The target is a DUF3168 domain-containing protein from Actinomyces sp.: MNAITQTRKLVQSRLREAELRAVDYEPDRLSTPQVVIGAGSPYLQQGETFSTDTLNLRLVCIAQNGPDYQVQRDIDEMIIKVTDVLAGIPQVQTYQVNAPMTLVAENFTAPAVEITTTITIERT

The starting antibody Fv, numbered sequentially along each chain: VH: EVQLLESGPGLVKPSQTLSLTCTVSGGSVSTGGYLWSWIRQHPGKGLEWIGYISHSGRTHYNPSLKSRVAMSVDTSKNQFSLTLSSVTAADTAVYYCARLHTLEFGDHIWGQGTLVTVSS VL: DIQMTQSPSSLSASVGDRVTIACRASQSIFYSLNWYQQKPGKAPKLLIYAVSNLQSGVPSRFSGSGSGTDFTLTISSVRPEDFATYFCQQLRKRPWTFGQGTKVDIK

Predicted structure:
């Protein structure tokens, strides 16, 4: 299993330990609530040392639809849980929470927030 | 680079069916995660969302047009299409096709638009 | 359906003026609001998504604010190339709806 796959699985398992429904992006299987693990842009960059690279991930936190008050509460809770998980992963360099917006899926729309993160991975 | 181009007749008579096709280049209508959309703009006025179709053929239409609209995907020609039945002068507009991404919130691609005039 | 109302319908501004365009939703749309710029003969161009996020390549003189039902697009110091019509759009609930537009003319 390559270093990118290992890192994505690490993030997924840690989110699941925090009781979040963490999945890889699969456009036909989106649901709510969940955290979708997607590729960042740029996805992979050369790291600061010759033996490391920088992996960028997008974590899209999708909330269940409801009244705005409950949606805001649920989104804020997901943000705290996800950022706490990321803060506990030593390889994570940074993360950023972007403003909430609407995810437009094939069968539904739902409130969402994007959390981007930068993670150091080993080349060998 | 993905590009969208609308094609179809510029003049349609009242009560006929308007048919438009959007040709996709630099990408595929079969790719999941996109909503292949139609929007129209009435002369000198606002924009109206018509609906979208997914790569799997699932559709969602504006309720105001639902009884008259149909959309389809042709993967062999890399196209998606719009039909609007029983047109009137109120359907005169510039018609745009667009691609929206379900996760990349700023990933919007619009065609150049094609004017359709409904007149006797 | 959620109705989107823009004000003003048109305005004139001198280069360097601060321009403010308002958009009001008939019910709360949370943060699900986009702003578009349209120049004559062109398709609409996404400027801002989710109230305040600038699209790549959009100058920093454009900004968005608001939440719930009341939203604002601001051009801090208008340029000649900002002559256009501006639309807001809600994406909270289908059918997705647009404001009627605000035409900005440069004096």
């Amino acid at each position: 299993m390559n270093a990118i796959t290992q890192t994505r699985k690490l993030v997924q398992s840690r989110l699941r330990e925090a009781e979040l429904r963490a999945v890889d992006y699969e456009p036909d299987r989106l649901s709510t609530p969940q955290v979708v693990i997607g590729a960042g842009s740029p996805y992979l960059q050369q790291g600061e040392t010759f033996s490391t690279d920088t992996l960028n991930l997008r974590l899209v936190c999708i909330a269940q639809n409801g009244p705005d008050y409950q949606v805001q509460r649920d989104i804020d809770e997901m943000i705290i849980k996800v950022t706490d998980v990321l803060a506990g992963i030593p390889q994570v360099q940074t993360y950023q929470v972007n403003a909430p917006m609407t995810l437009v899926a094939e069968n539904f729309t739902a409130p969402a927030v994007e959390i981007t993160t930068t993670i150091t991975i080993e080349r060998t | 680079e993905v590009q969208l181009l609308e094609s179809g007749p510029g003049l349609v008579k009242p009560s006929q069916t308007l048919s438009l096709t959007c040709t996709v280049s630099g990408g595929s209508v079969s790719t999941g995660g996109y909503l292949w959309s139609w929007i129209r703009q009435h002369p000198g006025k606002g924009l109206e969302w018509i609906g979208y179709i997914s790569h799997s053929g699932r559709t969602h239409y504006n309720p105001s047009l639902k009884s008259r609209v149909a959309m389809s995907v042709d993967t062999s020609k890399n196209q998606f299409s719009l039909t609007l039945s029983s047109v009137t002068a109120a359907d005169t507009a510039v018609y745009y096709c667009a691609r929206l991404h379900t996760l990349e919130f700023g990933d919007h691609i619009w065609g150049q638009g094609t004017l359709v005039t409904v007149s006797s | 359906d959620i109705q989107m109302t823009q004000s003003p319908s048109s305005l004139s501004a001198s280069v360097g003026d601060r321009v403010t365009i308002a958009c009001r939703a008939s019910q709360s749309i949370f943060y699900s609001l986009n702003w578009y710029q349209q120049k004559p003969g062109k398709a609409p161009k996404l400027l801002i998504y989710a109230v305040s996020n600038l699209q790549s390549g959009v100058p920093s003189r454009f900004s968005g604010s608001g939440s719930g039902t009341d939203f604002t697009l601001t051009i801090s110091s208008v340029r000649p190339e900002d002559f256009a019509t501006y639309f807001c759009q809600q994406l909270r609930k289908r059918p997705w709806t647009f404001g009627q537009g605000t035409k900005v003319d440069i004096k």

All structures and outcomes here are computed predictions, untested by experiment.

The short version for heavy-chain Thr102 to Glu and Leu103 to Gln, with light-chain Ser32 to Ile and Asn53 to Ser: likely much worse binding. The mutant cannot be placed reliably on the target. In the parent, the best design so far, heavy-chain Thr102 rests on target Val104 and Ala105, and heavy-chain Leu103 on target Tyr25 and Val60. These largely nonpolar surfaces may suit Glu and Gln poorly.

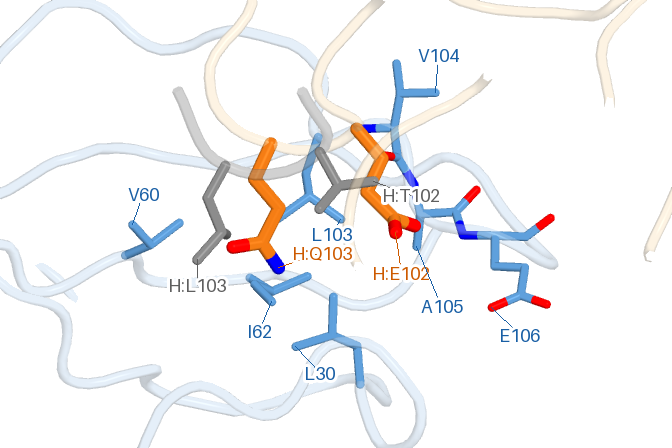
Heavy-chain Leu103 to Gln and Thr102 to Glu, overlaid on the parent's pose, with old side chains gray, new ones orange and target residues, including Val60, Val104 and Ala105, blue. Dashes in these pictures mark polar contacts in a single prediction; the text goes by what most predictions agree on, which may be fewer bonds.

It seems that the mutant with light-chain Ile29 to Asn and Phe30 to Asn binds less strongly than the parent, as modelled. Position 29 makes no lasting contact either way. The Phe30 ring covers target Val71, Gln72, Ile75 and Pro100, whereas Asn only grazes target Asp68 and Thr102, so lost hydrophobic packing is a plausible cause.

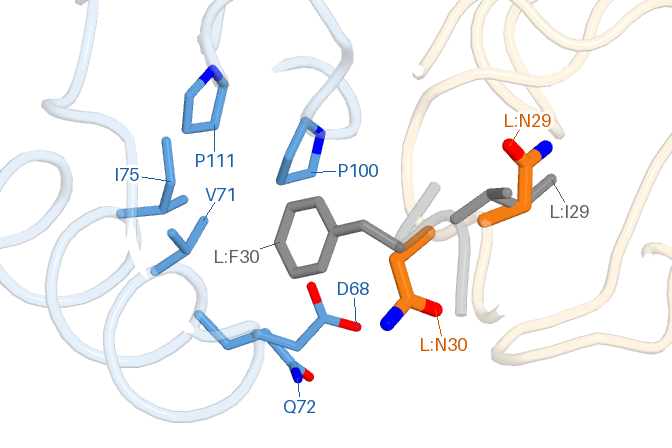
Light-chain Ile29 to Asn and Phe30 to Asn, near target Val71, Gln72, Ile75 and Pro100.

Light-chain Tyr31 to Val and Trp96 to Phe on this target: probable improvement. Val31 keeps the contact with target Pro100 and adds Met101, while Phe96 keeps target Val104 and adds Thr109. Heavy-chain Tyr52 gains a hydrogen bond to the backbone of target Glu106, though heavy-chain Ser56 loses its bond to that residue. Smaller side chains may let the surfaces settle closer. This mutant becomes the parent.

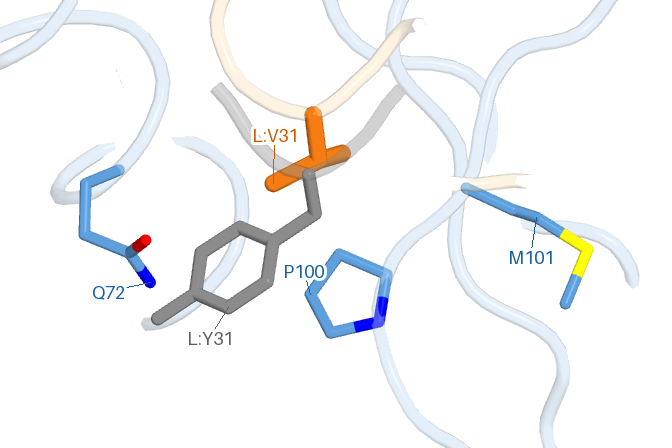
Light-chain Tyr31 to Val, beside target Gln72, Pro100 and Met101.

In brief, for heavy-chain Leu100 to Phe with light-chain Phe30 to Pro: binding is predicted to be far weaker. No dependable pose emerges. Proline removes the ring lying against the target's helix at Val71 and Ile75, and the bulkier Phe100 might crowd target Val104.

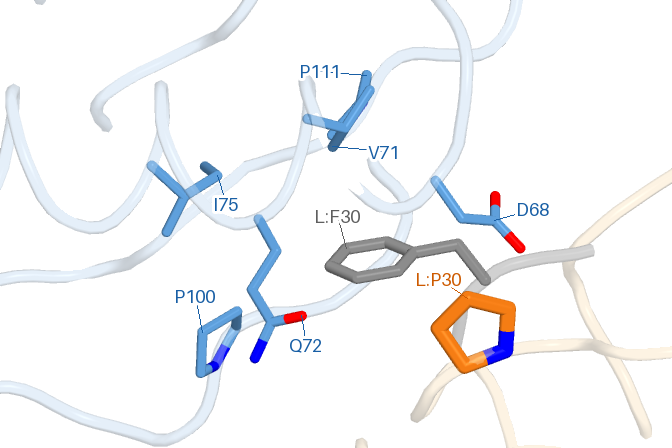
Light-chain Phe30 to Pro, facing target Asp68, Val71, Gln72 and Ile75.

The mutant with heavy-chain His101 to Met and light-chain Ser32 to Thr seems, by prediction, to bind far less strongly than the parent. Thr32 still touches target Thr102 but loses serine's hydrogen bond, and Met101 gives up a faint contact with target Tyr25. Some packing on target Pro100, Val104 and Glu106 also disappears, suggesting a wider shift in fit.

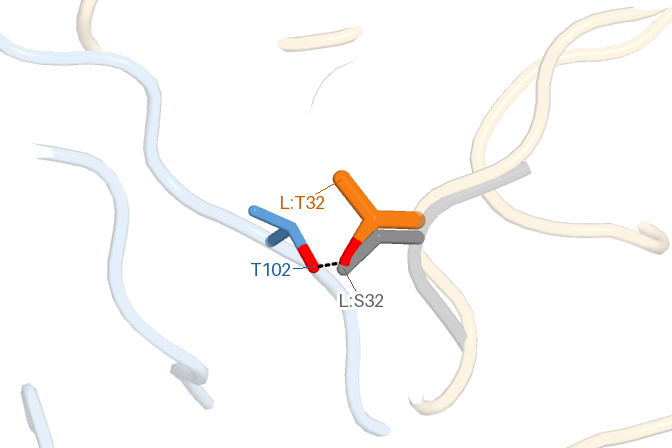
Light-chain Ser32 to Thr, against target Thr102.

Light-chain Phe30 to Val and Leu91 to Asn on this target: probable severe impairment. The mutant's placement is uncertain. Valine presumably covers less of the helix than the ring does, and Asn puts a polar amide where leucine meets target Val104.

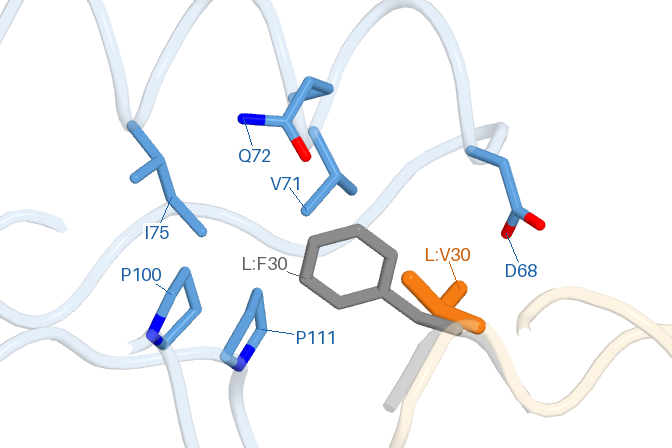
Light-chain Phe30 to Val, overlaid on the parent's pose near target Val71, Ile75 and Pro111.

The short version for heavy-chain Gly32 to Ala and Leu103 to Val, with light-chain Phe30 to Gly and Arg92 to Pro: much worse binding is expected. Without a trustworthy pose, only the old contacts offer clues. Valine may fall short of target Tyr25, Val60 and Leu103, glycine leaves the helix uncovered, and proline cannot replace arginine's hydrogen bond to target Asn65.

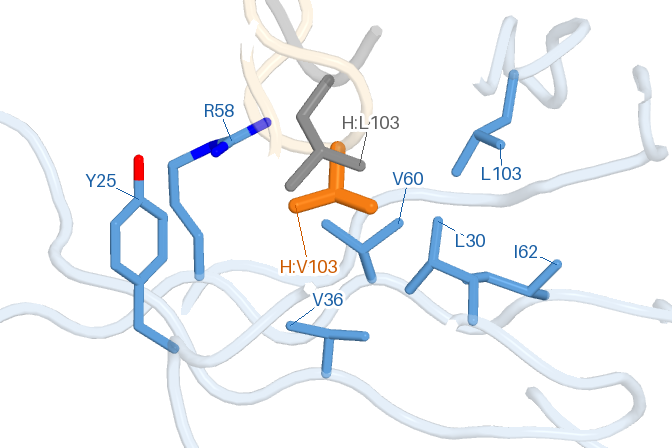
Heavy-chain Leu103 to Val, among target Tyr25, Arg58, Val60 and Leu103.

With light-chain Ser28 to Asp, Ser32 to Thr, Ala50 to Gly and Arg92 to Ser, modelled binding seems far weaker than the parent's. Asp28 trades a hydrogen bond to target Asp68 for a close approach of like charges. Thr32 again lacks the bond to target Thr102, Gly50 only brushes target Met101, and Ser92 loses target Asn65 while keeping its backbone bond to target Thr109. Any of these could contribute.

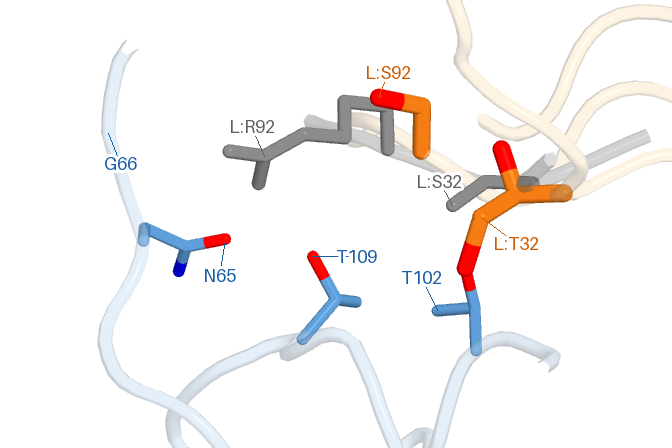
Light-chain Arg92 to Ser and Ser32 to Thr, with target Asn65, Thr102 and Thr109.

Heavy-chain Thr102 to Ser and light-chain Ser32 to Gly on this target: a probable gain. The new serine exchanges packing on target Val104 and Ala105 for a hydrogen bond to the Val104 backbone. The glycine bonds to target Thr102 through its own backbone, and heavy-chain Leu103 now reaches target Leu30. Less bulk may allow a closer approach to the target's strand. Both substitutions pass into the parent.

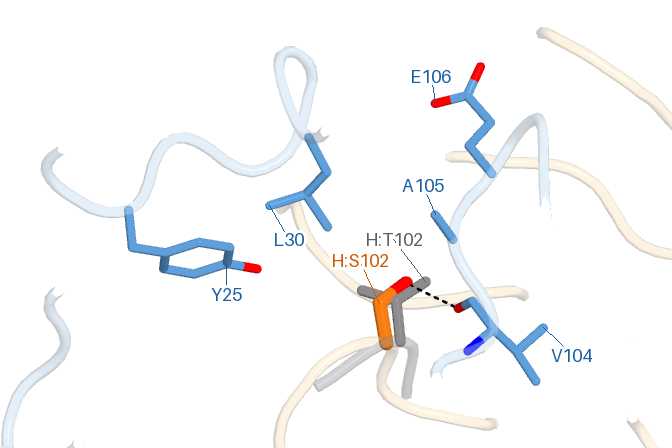
Heavy-chain Thr102 to Ser, alongside target Val104, Ala105 and Glu106.

In short, for heavy-chain Leu35 to Val with light-chain Gly32 to Val: much poorer predicted binding. No convincing complex forms. Shortening Leu35 may loosen its contact with target Val104 and Glu106, while a branched Val32 could obstruct the backbone bond to target Thr102.

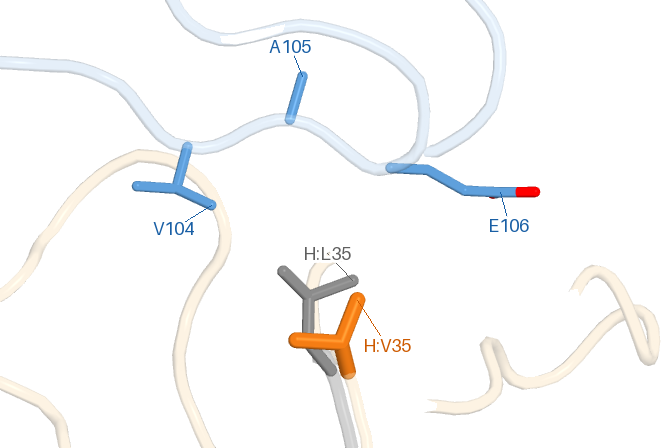
Heavy-chain Leu35 to Val, overlaid on the parent's pose by target Val104, Ala105 and Glu106.

It seems that the mutant with heavy-chain Arg58 to Asn and Glu104 to Gly binds about as strongly as the parent, as computed. Asn58 replaces a salt bridge to target Glu106 with hydrogen bonds to Glu106 and Asn107. Gly104 forfeits the salt bridge to target Arg58, and neighbouring packing rearranges. The bridges may add little, or the new contacts may compensate. The parent is unchanged.

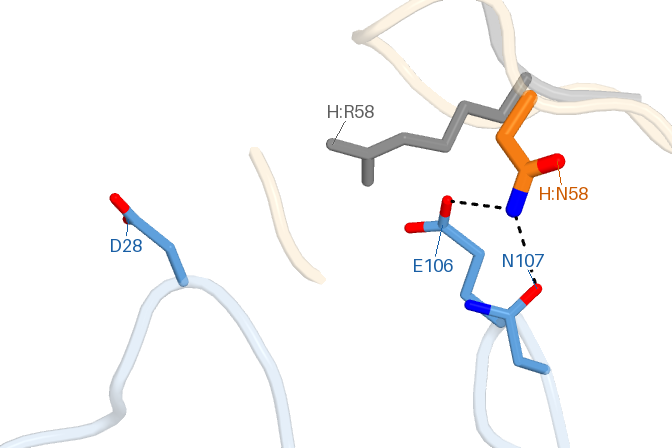
Heavy-chain Arg58 to Asn, with target Asp28, Glu106 and Asn107.

Heavy-chain Leu35 to Val and light-chain Gly32 to Thr on this target: probably a large impairment. Val35 merely skims target Val104, Ala105 and Glu106, and Thr32 presses on target Thr102 without glycine's backbone bond. Every mutant with Ile, Val or Thr at light-chain position 32 fares far worse, suggesting that branching near the backbone fits poorly, though none tests this alone.

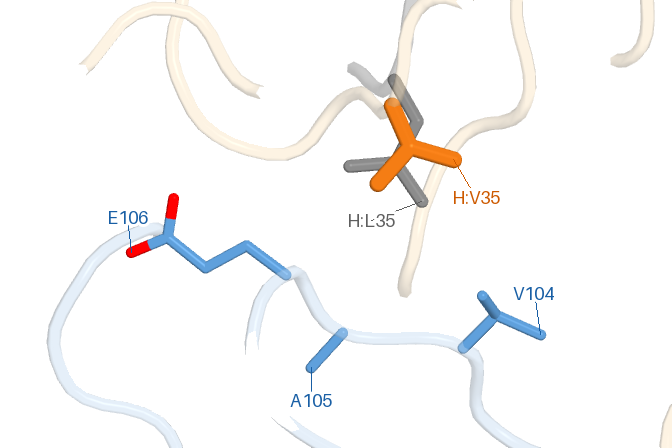
Heavy-chain Leu35 to Val, next to target Val104, Ala105 and Glu106.

The short version for heavy-chain His60 to Asn, Leu100 to Thr and His108 to Glu, with light-chain Leu91 to Ile: better predicted binding. Ile91 keeps target Val104 and adds packing on target Thr102. Asn60 retains the bond to the target's Glu106 backbone but drops one to Asn107, Thr100 leaves target Val104, and position 108 has no stable contact before or after. These mixed changes do not clearly explain the gain. All four are carried forward.

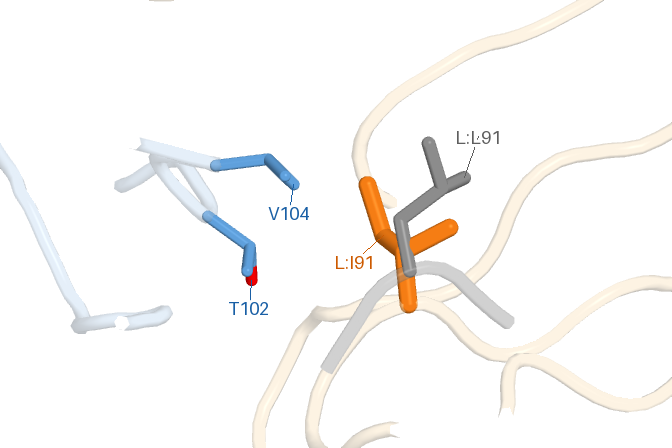
Light-chain Leu91 to Ile, beside target Thr102 and Val104.

With heavy-chain Ser54 to Tyr and Arg58 to Pro, plus light-chain Ile91 to Val and Phe96 to Trp, the mutant is expected to bind far less strongly than the parent. Its position on the target is unresolved. Tyr54 and Pro58 plausibly disrupt hydrogen bonds to target Glu106 and Asn107, while the light-chain pair may disturb packing around target Val104.

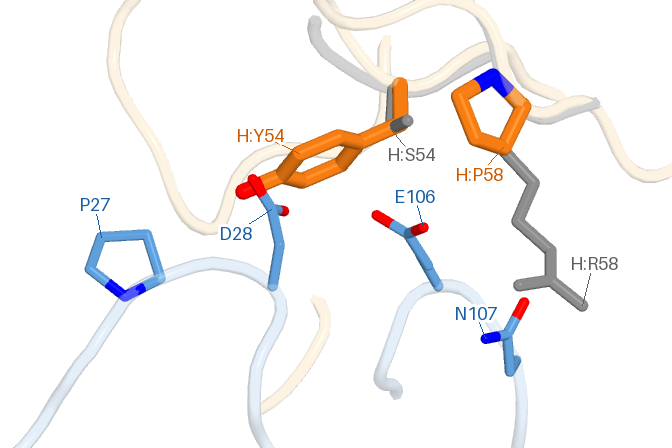
Heavy-chain Ser54 to Tyr and Arg58 to Pro, overlaid on the parent's pose near target Asp28, Glu106 and Asn107.

The best design overall, predicted to bind far better than the start and with a confidently modelled interface, carries heavy-chain Asn60, Thr100, Ser102 and Glu108 and light-chain Val31, Gly32, Ile91 and Phe96: VH: EVQLLESGPGLVKPSQTLSLTCTVSGGSVSTGGYLWSWIRQHPGKGLEWIGYISHSGRTNYNPSLKSRVAMSVDTSKNQFSLTLSSVTAADTAVYYCARTHSLEFGDEIWGQGTLVTVSS VL: DIQMTQSPSSLSASVGDRVTIACRASQSIFVGLNWYQQKPGKAPKLLIYAVSNLQSGVPSRFSGSGSGTDFTLTISSVRPEDFATYFCQQIRKRPFTFGQGTKVDIK

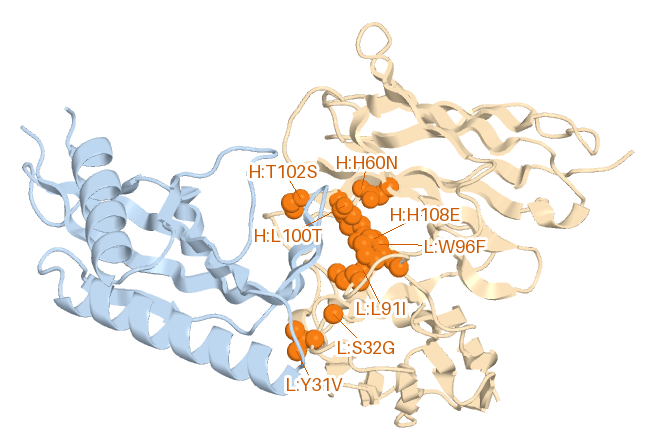
The final complex, with the target pale blue, the binder pale orange and side chains that differ from the start as orange spheres.

The predictions favor a close, largely nonpolar fit along the target's strand from Met101 to Ala105. Heavy-chain Leu35 and light-chain Ile91 and Phe96 surround target Val104, while heavy-chain Phe105 and light-chain Val31 and Ala50 meet target Met101. Small residues, light-chain Gly32 and heavy-chain Ser102, supply hydrogen bonds to this strand.

On either side, the favored designs keep a large hydrophobic residue: light-chain Phe30 against target Val71 and Ile75, and heavy-chain Leu103 against target Tyr25, Leu30 and Val60. Polar side chains at heavy-chain positions 52, 54, 58 and 60 engage the target's Glu106 and Asn107 loop, where hydrogen bonds appear sufficient without a salt bridge.

Because every mutant combines substitutions, single-position lessons remain inferences. The predictions argue against Ile, Val or Thr at light-chain position 32, removing the light-chain Phe30 ring, shortening heavy-chain Leu35 or Leu103, and placing an acidic residue beside target Asp68.